# Mutating a minibinder against 6-carboxy-5,6,7,8-tetrahydropterin synthase

The target was 6-carboxy-5,6,7,8-tetrahydropterin synthase from Clostridia.

Target sequence: MYRLTVKGSFSAAHRLPDHPSPCSRLHGHNWEVAVTVIGEELGPDGMLLDFAVLKQILREVLAKLDHQYLNELPPFGKEFPPTAENLARYIYHEVAARLASYSAVTLQEVRVGESPSAWVVYTP

Starting minibinder: GISFSFGEDINWDIEFEDEEDARRVMRESREAMEEAGLDPFDEDRPEERARFMRDFMRNFLARR

Computed backbone of the complex, before any changes:
């Protein structure tokens, strides 16, 4: 069993109006993301999946979020607020959809960090 | 598990006055990064992007 992880980041603004102050303020910061895929079967090149492929998939997903005000970016809104938890879930499903043609791997988890000391892990 | 870190203290967190301010600053910082020749998604140099954004936001706050 092999596990592959790649990292990415983006910058975005958001607010959580129903959260206790100061987290309800409209603010922006860096977001860190890591995605982990799992599998057992290596290809003829000895790789489970090319890191460049996984990095490109993550880049495409994060490019949609980067330099956005997330609260106005579908699917985020009142019913799906842009929390770290919901970002991790959103990113998971977006990456999983792009991995569908790679039958040797399964998306295991997505990690989303609001800071070096605070992150969420999503596994369905 | 993976440690999420930019190494030194190069994170930034700023408050915006309103949604128009947030949208404008996000757009302007993206444009400034591109003008500086930084690829916003170059995963080989995540610290350079973070440092650029921190410095940009610091200057933005100074202009208020």
């Amino acid at each position: 069993m092999y596990r592959l992880t790649v990292k990415g980041s983006f910058s975005a603004a958001h607010r959580l109006p129903d959260h206790p102050s100061p987290c309800s303020r409209l603010h922006g910061h860096n977001w860190e993301v890591a995605v982990t895929v799992i599998g057992e079967e290596l290809g003829p090149d000895g790789m489970l999946l090319d890191f460049a492929v996984l990095k490109q998939i993550l880049r495409e997903v994060l490019a949609k979020l980067d330099h956005q005000y997330l609260n106005e970016l579908p699917p985020f809104g009142k019913e799906f607020p842009p929390t770290a938890e919901n970002l991790a879930r959103y990113i998971y499903h977006e990456v999983a959809a792009r991995l569908a043609s790679y039958s040797a791997v399964t998306l295991q988890e997505v990690r989303v960090g609001e800071s070096p000391s605070a992150w969420v892990v999503y596994t369905p | 598990g993976i440690s999420f870190s930019f190494g030194e203290d190069i994170n930034w967190d700023i408050e915006f006055e309103d949604e128009e301010d947030a949208r404008r600053v996000m757009r302007e910082s993206r444009e400034a990064m591109e003008e500086a020749g930084l690829d916003p998604f170059d995963e080989d140099r995540p610290e350079e992007r973070a440092r650029f954004m921190r410095d940009f936001m610091r200057n933005f706050l100074a202009r208020r």

Every structure and binding outcome described here was predicted by computer, not measured.

## The binder's N-terminal loop

The first mutant, W12D+D13H, came out behind the starting design in the prediction. Binder W12 had rested against target S11, G28, H29 and N30 and hydrogen-bonded to N30, while binder D13 had hydrogen-bonded to target H27 and touched H29. The mutant could not be placed reliably on the target. Losing the broad tryptophan ring was a plausible cause, though either mutation could have contributed.

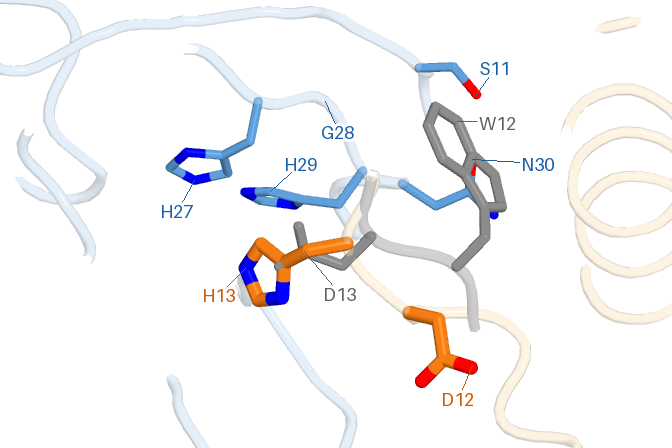
W12D+D13H beside target S11 and H27 through N30, with old side chains in gray, new ones in orange and target residues in blue. Dashes in these pictures mark polar contacts in a single prediction; the discussion ignores those that don't recur across predictions.

I2E+N11D left predicted affinity about the same. Binder position 2 still only grazed target R111, and D11 lay against target P116 as the asparagine had. Contacts appeared elsewhere, including a salt bridge from binder D39 to target R59 and packing of binder F41 against target L62, but brought no net benefit.

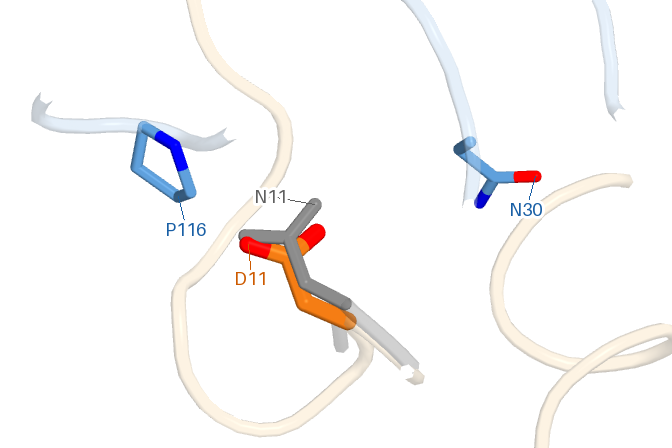
N11D with target N30 and P116.

I2Q also finished level in the prediction, so the starting sequence remained the working design. Glutamine gave up the faint contact with target R111, and the bridge from binder D39 to target R59 appeared again. Position 2 seemed to matter little.

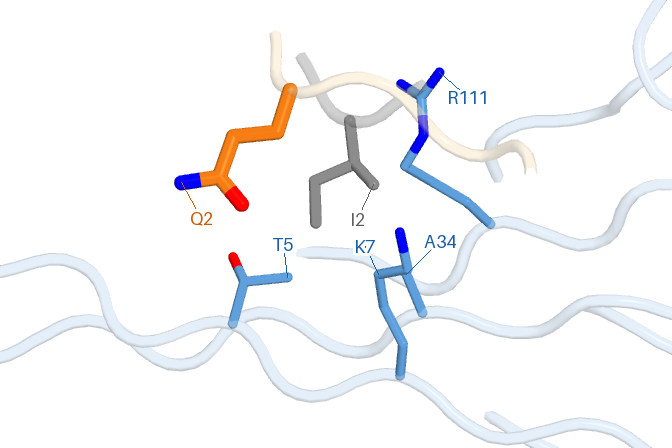
I2Q near target T5, K7, A34 and R111.

## The target surface from R59 to H67

With F41L, predicted affinity increased, and this mutant became the working design. In the loop between the binder's helices, phenylalanine had leaned only on target A63. Leucine nestled against R59, L62 and A63 of the target helix and the nearby D66, and made a backbone hydrogen bond to R59. Its branched side chain probably fitted this surface better than a flat ring. Binder D39 also bridged to target R59, but that pairing had appeared before without a gain.

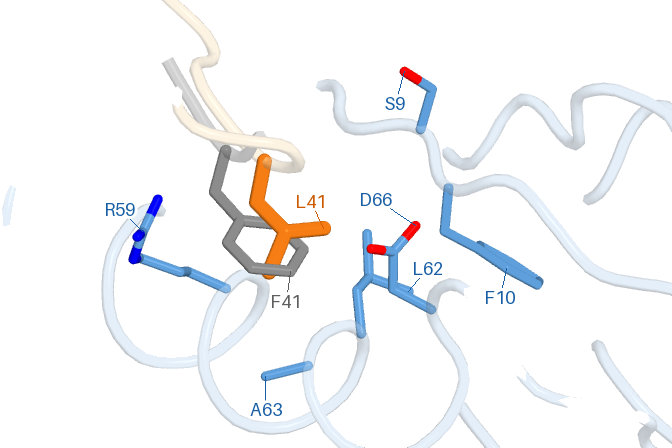
F41L among target S9, F10, R59, L62, A63 and D66.

R30K, in the binder's first helix, made no appreciable difference to predicted affinity and was not kept. Lysine lay against target H67 just as arginine had, suggesting that either long, basic side chain could supply this contact.

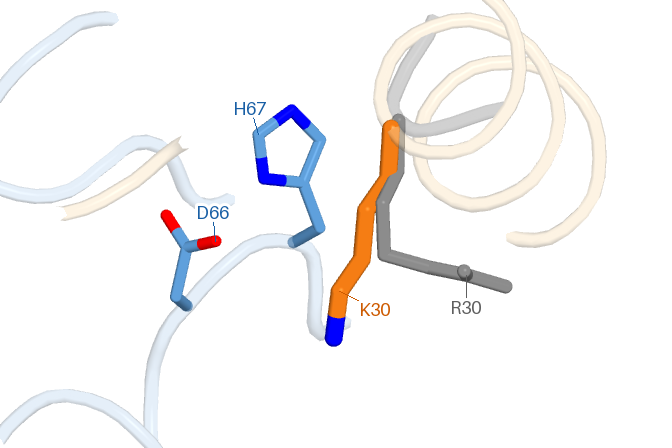
R30K beside target D66 and H67.

## The target's strands and neighbouring loops

Predicted affinity decreased with F16Q. This binder loop phenylalanine had covered target A13, L26, H27 and G28, with a hydrogen bond between its backbone and that of L26. Glutamine held no lasting contact, and the binder shifted, separating its W12 from target S11 and its D13 from target H27 and H29. New contacts elsewhere did not compensate. The hydrophobic ring probably anchored this stretch of loop.

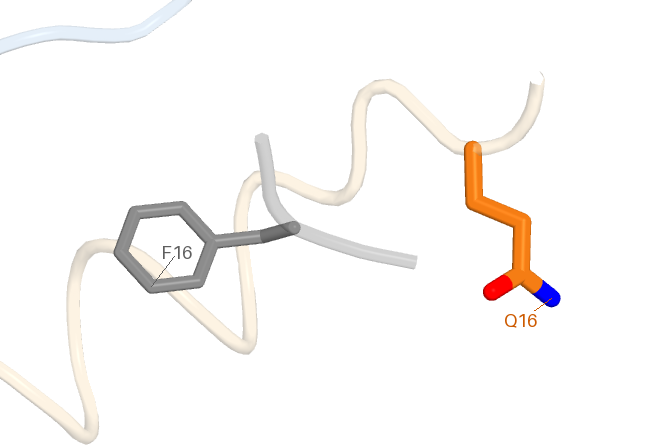
F16Q, with the previous binder laid onto the new pose.

P46K came out ahead in the prediction and joined F41L in the working design. Proline, in the binder's second helix, had lacked a stable partner, whereas lysine formed a salt bridge with E32 on a target strand. Binder E43 also settled against target K7 and G8 and hydrogen-bonded to the backbone of S9. The gain likely came from placing a positive charge within reach of the target glutamate, perhaps helped by those neighbouring contacts.

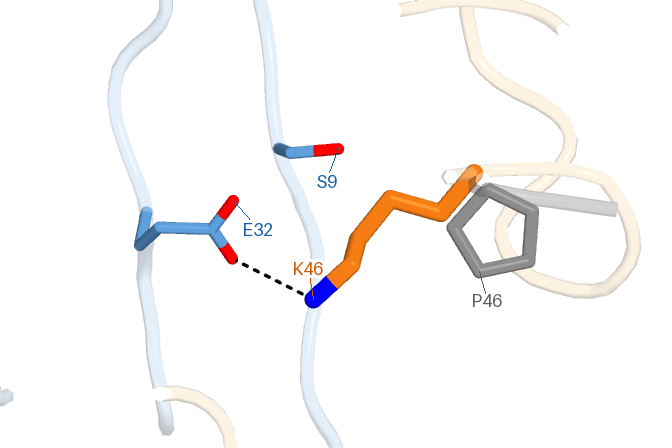
P46K with target S9 and E32.

W12H+D39Q fell far behind the working design in the prediction. It put a smaller, more polar ring where binder W12 had met target S11 and G28 through N30, and removed the charge that paired binder D39 with target R59. No dependable bound arrangement emerged, so the loss could not be divided between the mutations.

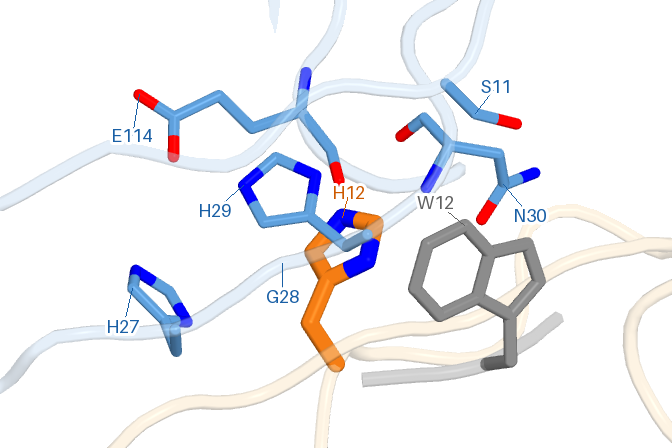
W12H laid onto the earlier design's pose, near target S11, H27 through N30 and E114.

For E19R+S29Y, both in the binder's first helix, predicted affinity decreased sharply. Binder E19 had hydrogen-bonded to target Y69, and binder S29 to target H67. Because E19 sat near the similarly charged target E72, reversing its charge might have looked helpful, yet the mutant had no trustworthy placement. Lost hydrogen bonds or crowding by the tyrosine were possible explanations.

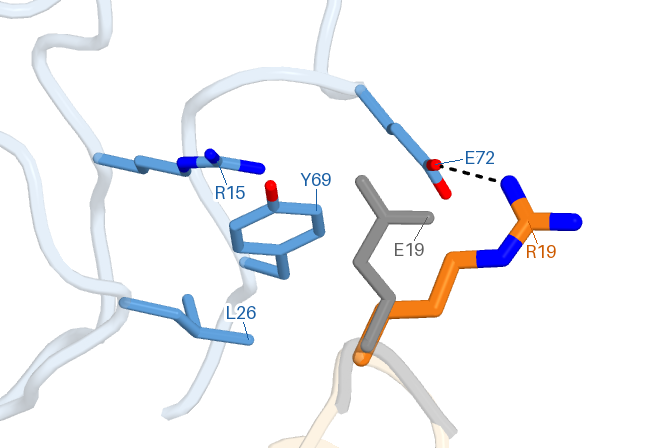
E19R among target R15, L26, Y69 and E72.

## The target helix and the loop that follows it

L41H came out behind in the prediction. Histidine still met target R59, A63 and D66 and made a backbone hydrogen bond to R59, but it lost leucine's contact with L62. Binder E43 also gave up contacts with target K7 and S9. A polar ring appeared less suited than leucine to this partly hydrophobic patch.

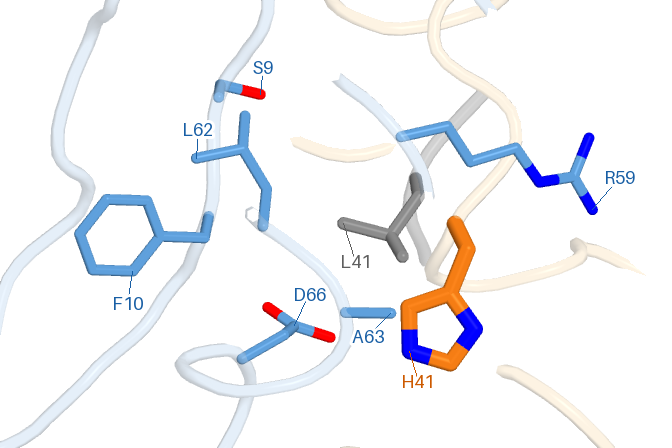
L41H with target S9, F10, R59, L62, A63 and D66.

R23Y, in the binder's first helix, decreased predicted affinity. Arginine had formed a salt bridge with target E72, whereas tyrosine lay against target Y69 and E72 and hydrogen-bonded to the latter. The charge pair was apparently worth more than the added packing.

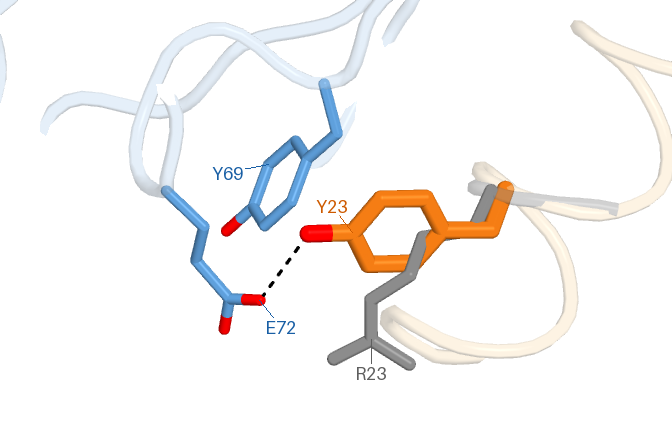
R23Y beside target Y69 and E72.

The prediction put L41R behind as well, leaving the working design unchanged. Of leucine's target partners, arginine retained only A63. Binder D39 lost its bridge to target R59, and binder E43 left target K7 and G8. A positive charge near R59 may have been unwelcome, but with phenylalanine and histidine also trailing leucine, the broader inference was a preference for a compact aliphatic side chain.

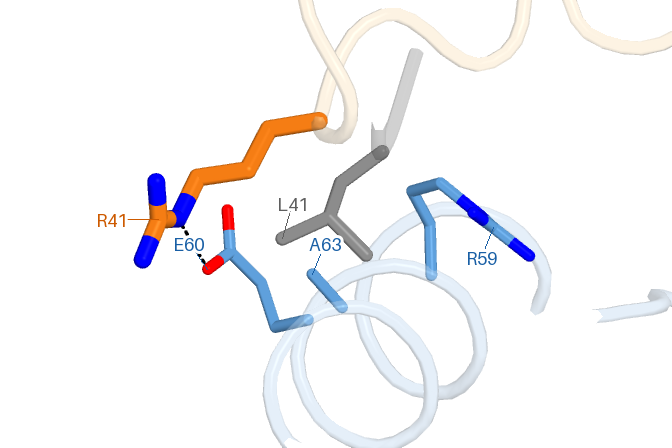
L41R near target R59, E60 and A63, with the previous binder laid onto the new pose.

## The binder's N-terminal loop and second helix

F6E+D18T increased predicted affinity, and both loop mutations were carried forward. Binder F6 had touched target E32, S115 and P116, while glutamate found no consistent partner. Binder position 18 only brushed target L26 before and after. Elsewhere, binder E19 gained contact with target L26 and binder R23 with target Y69, while binder F16 lost target A13. These changes did not clearly explain the gain, and neither mutation was tested alone.

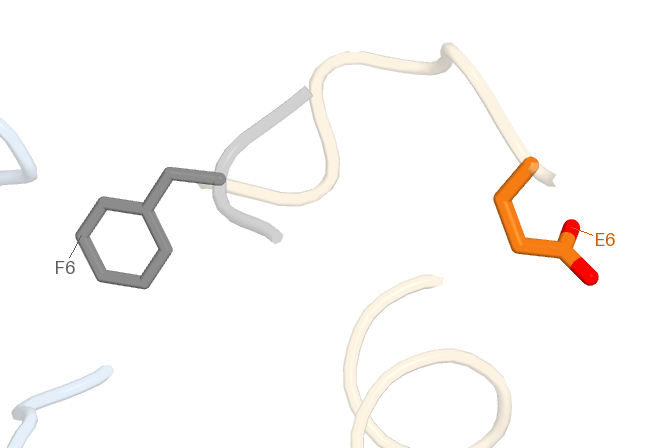
F6E, with the previous binder laid onto the new pose.

Predicted affinity held steady with S5H, which was not adopted. Neither serine nor histidine at this binder loop position engaged the target in a lasting way.

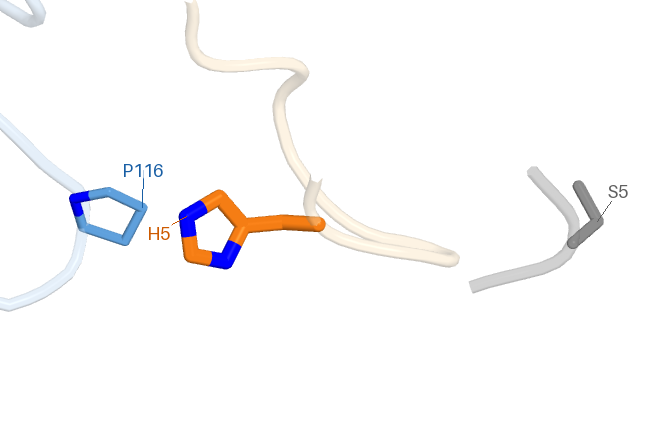
S5H near target P116, with the previous binder laid onto the new pose.

I14T+K46R came out ahead in the prediction and became the working design. Threonine lost isoleucine's packing against target G28 but preserved the hydrogen bond between their backbones. Arginine kept the salt bridge to target E32 and added contact with target S9, perhaps through its broader charged end. The hydrogen bonding of binder W12 to target N30 and of binder R49 to target S9 also changed. The gain could be assigned only to the pair.

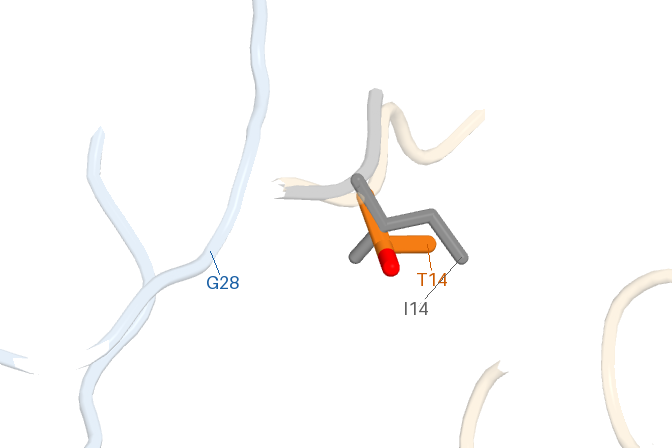
I14T beside target G28.

T14I+R49N ran about even with the working design in the prediction and was set aside. Isoleucine regained its packing against target G28, while asparagine dropped the hydrogen bond from binder R49 to target S9. Binder I10 gained a backbone hydrogen bond to target N30. That position 14 could revert without a net cost hinted that K46R had driven the previous gain, although R49N clouded the comparison.

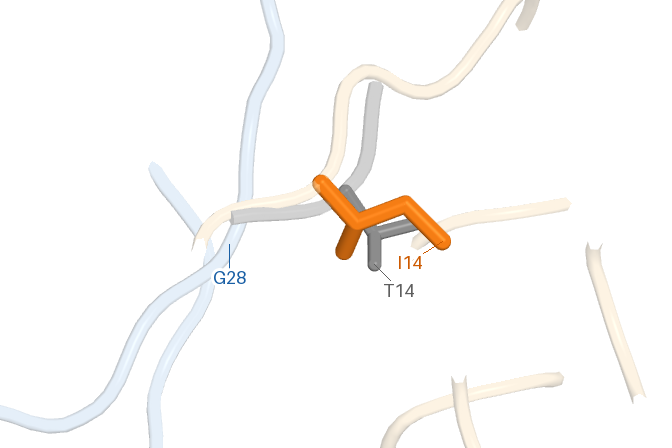
T14I beside target G28.

With G1A+E15I, predicted affinity decreased. Alanine lost the binder terminus's glancing contact with target K7. Binder E15 had skimmed target R25, L26 and H27, and isoleucine sat against R25. Packing also disappeared between binder D13 and target H27, and between binder R23 and target Y69. E15 had formed a salt bridge with R25 in the starting design, so lost charge attraction was one possible cause, though G1A could not be excluded.

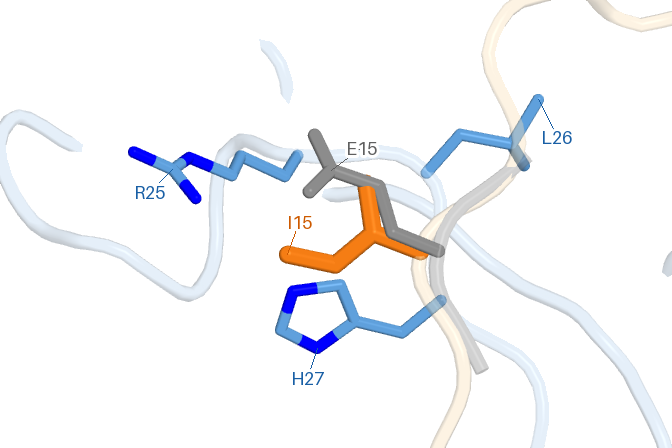
E15I with target R25, L26 and H27.

## The interface as a whole

The best design was the one reached with I14T+K46R. It differed from the start by F6E+I14T+D18T+F41L+P46R and came out far ahead of it in the prediction, with a confidently modelled interface.

Final sequence: GISFSEGEDINWDTEFETEEDARRVMRESREAMEEAGLDPLDEDRREERARFMRDFMRNFLARR

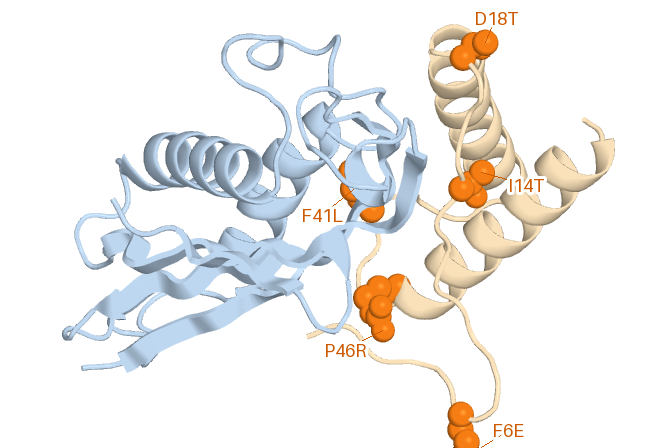
The final complex, with the target in pale blue, the binder in pale orange and side chains that differ from the start as orange spheres.

The predictions favored a binder loop laid along target L26 through N30, held by backbone hydrogen bonds from binder positions 14 and 16 and by large aromatic side chains at 12 and 16. The evidence was direct for F16, while W12 was changed only in paired mutants. They also favored leucine at binder position 41 against the target helix, arginine at 23 opposite target E72, and a positive charge at 46 opposite target E32. Binder D13, E19, S29 and D39 supplied polar contacts whose separate value remained untested, while positions 2, 5 and 30 tolerated the changes tried.

The changes to avoid, by these predictions, were polar replacements for the aromatic anchors, a ring or a long charged side chain at binder position 41, and trading the salt bridge at position 23 for extra packing.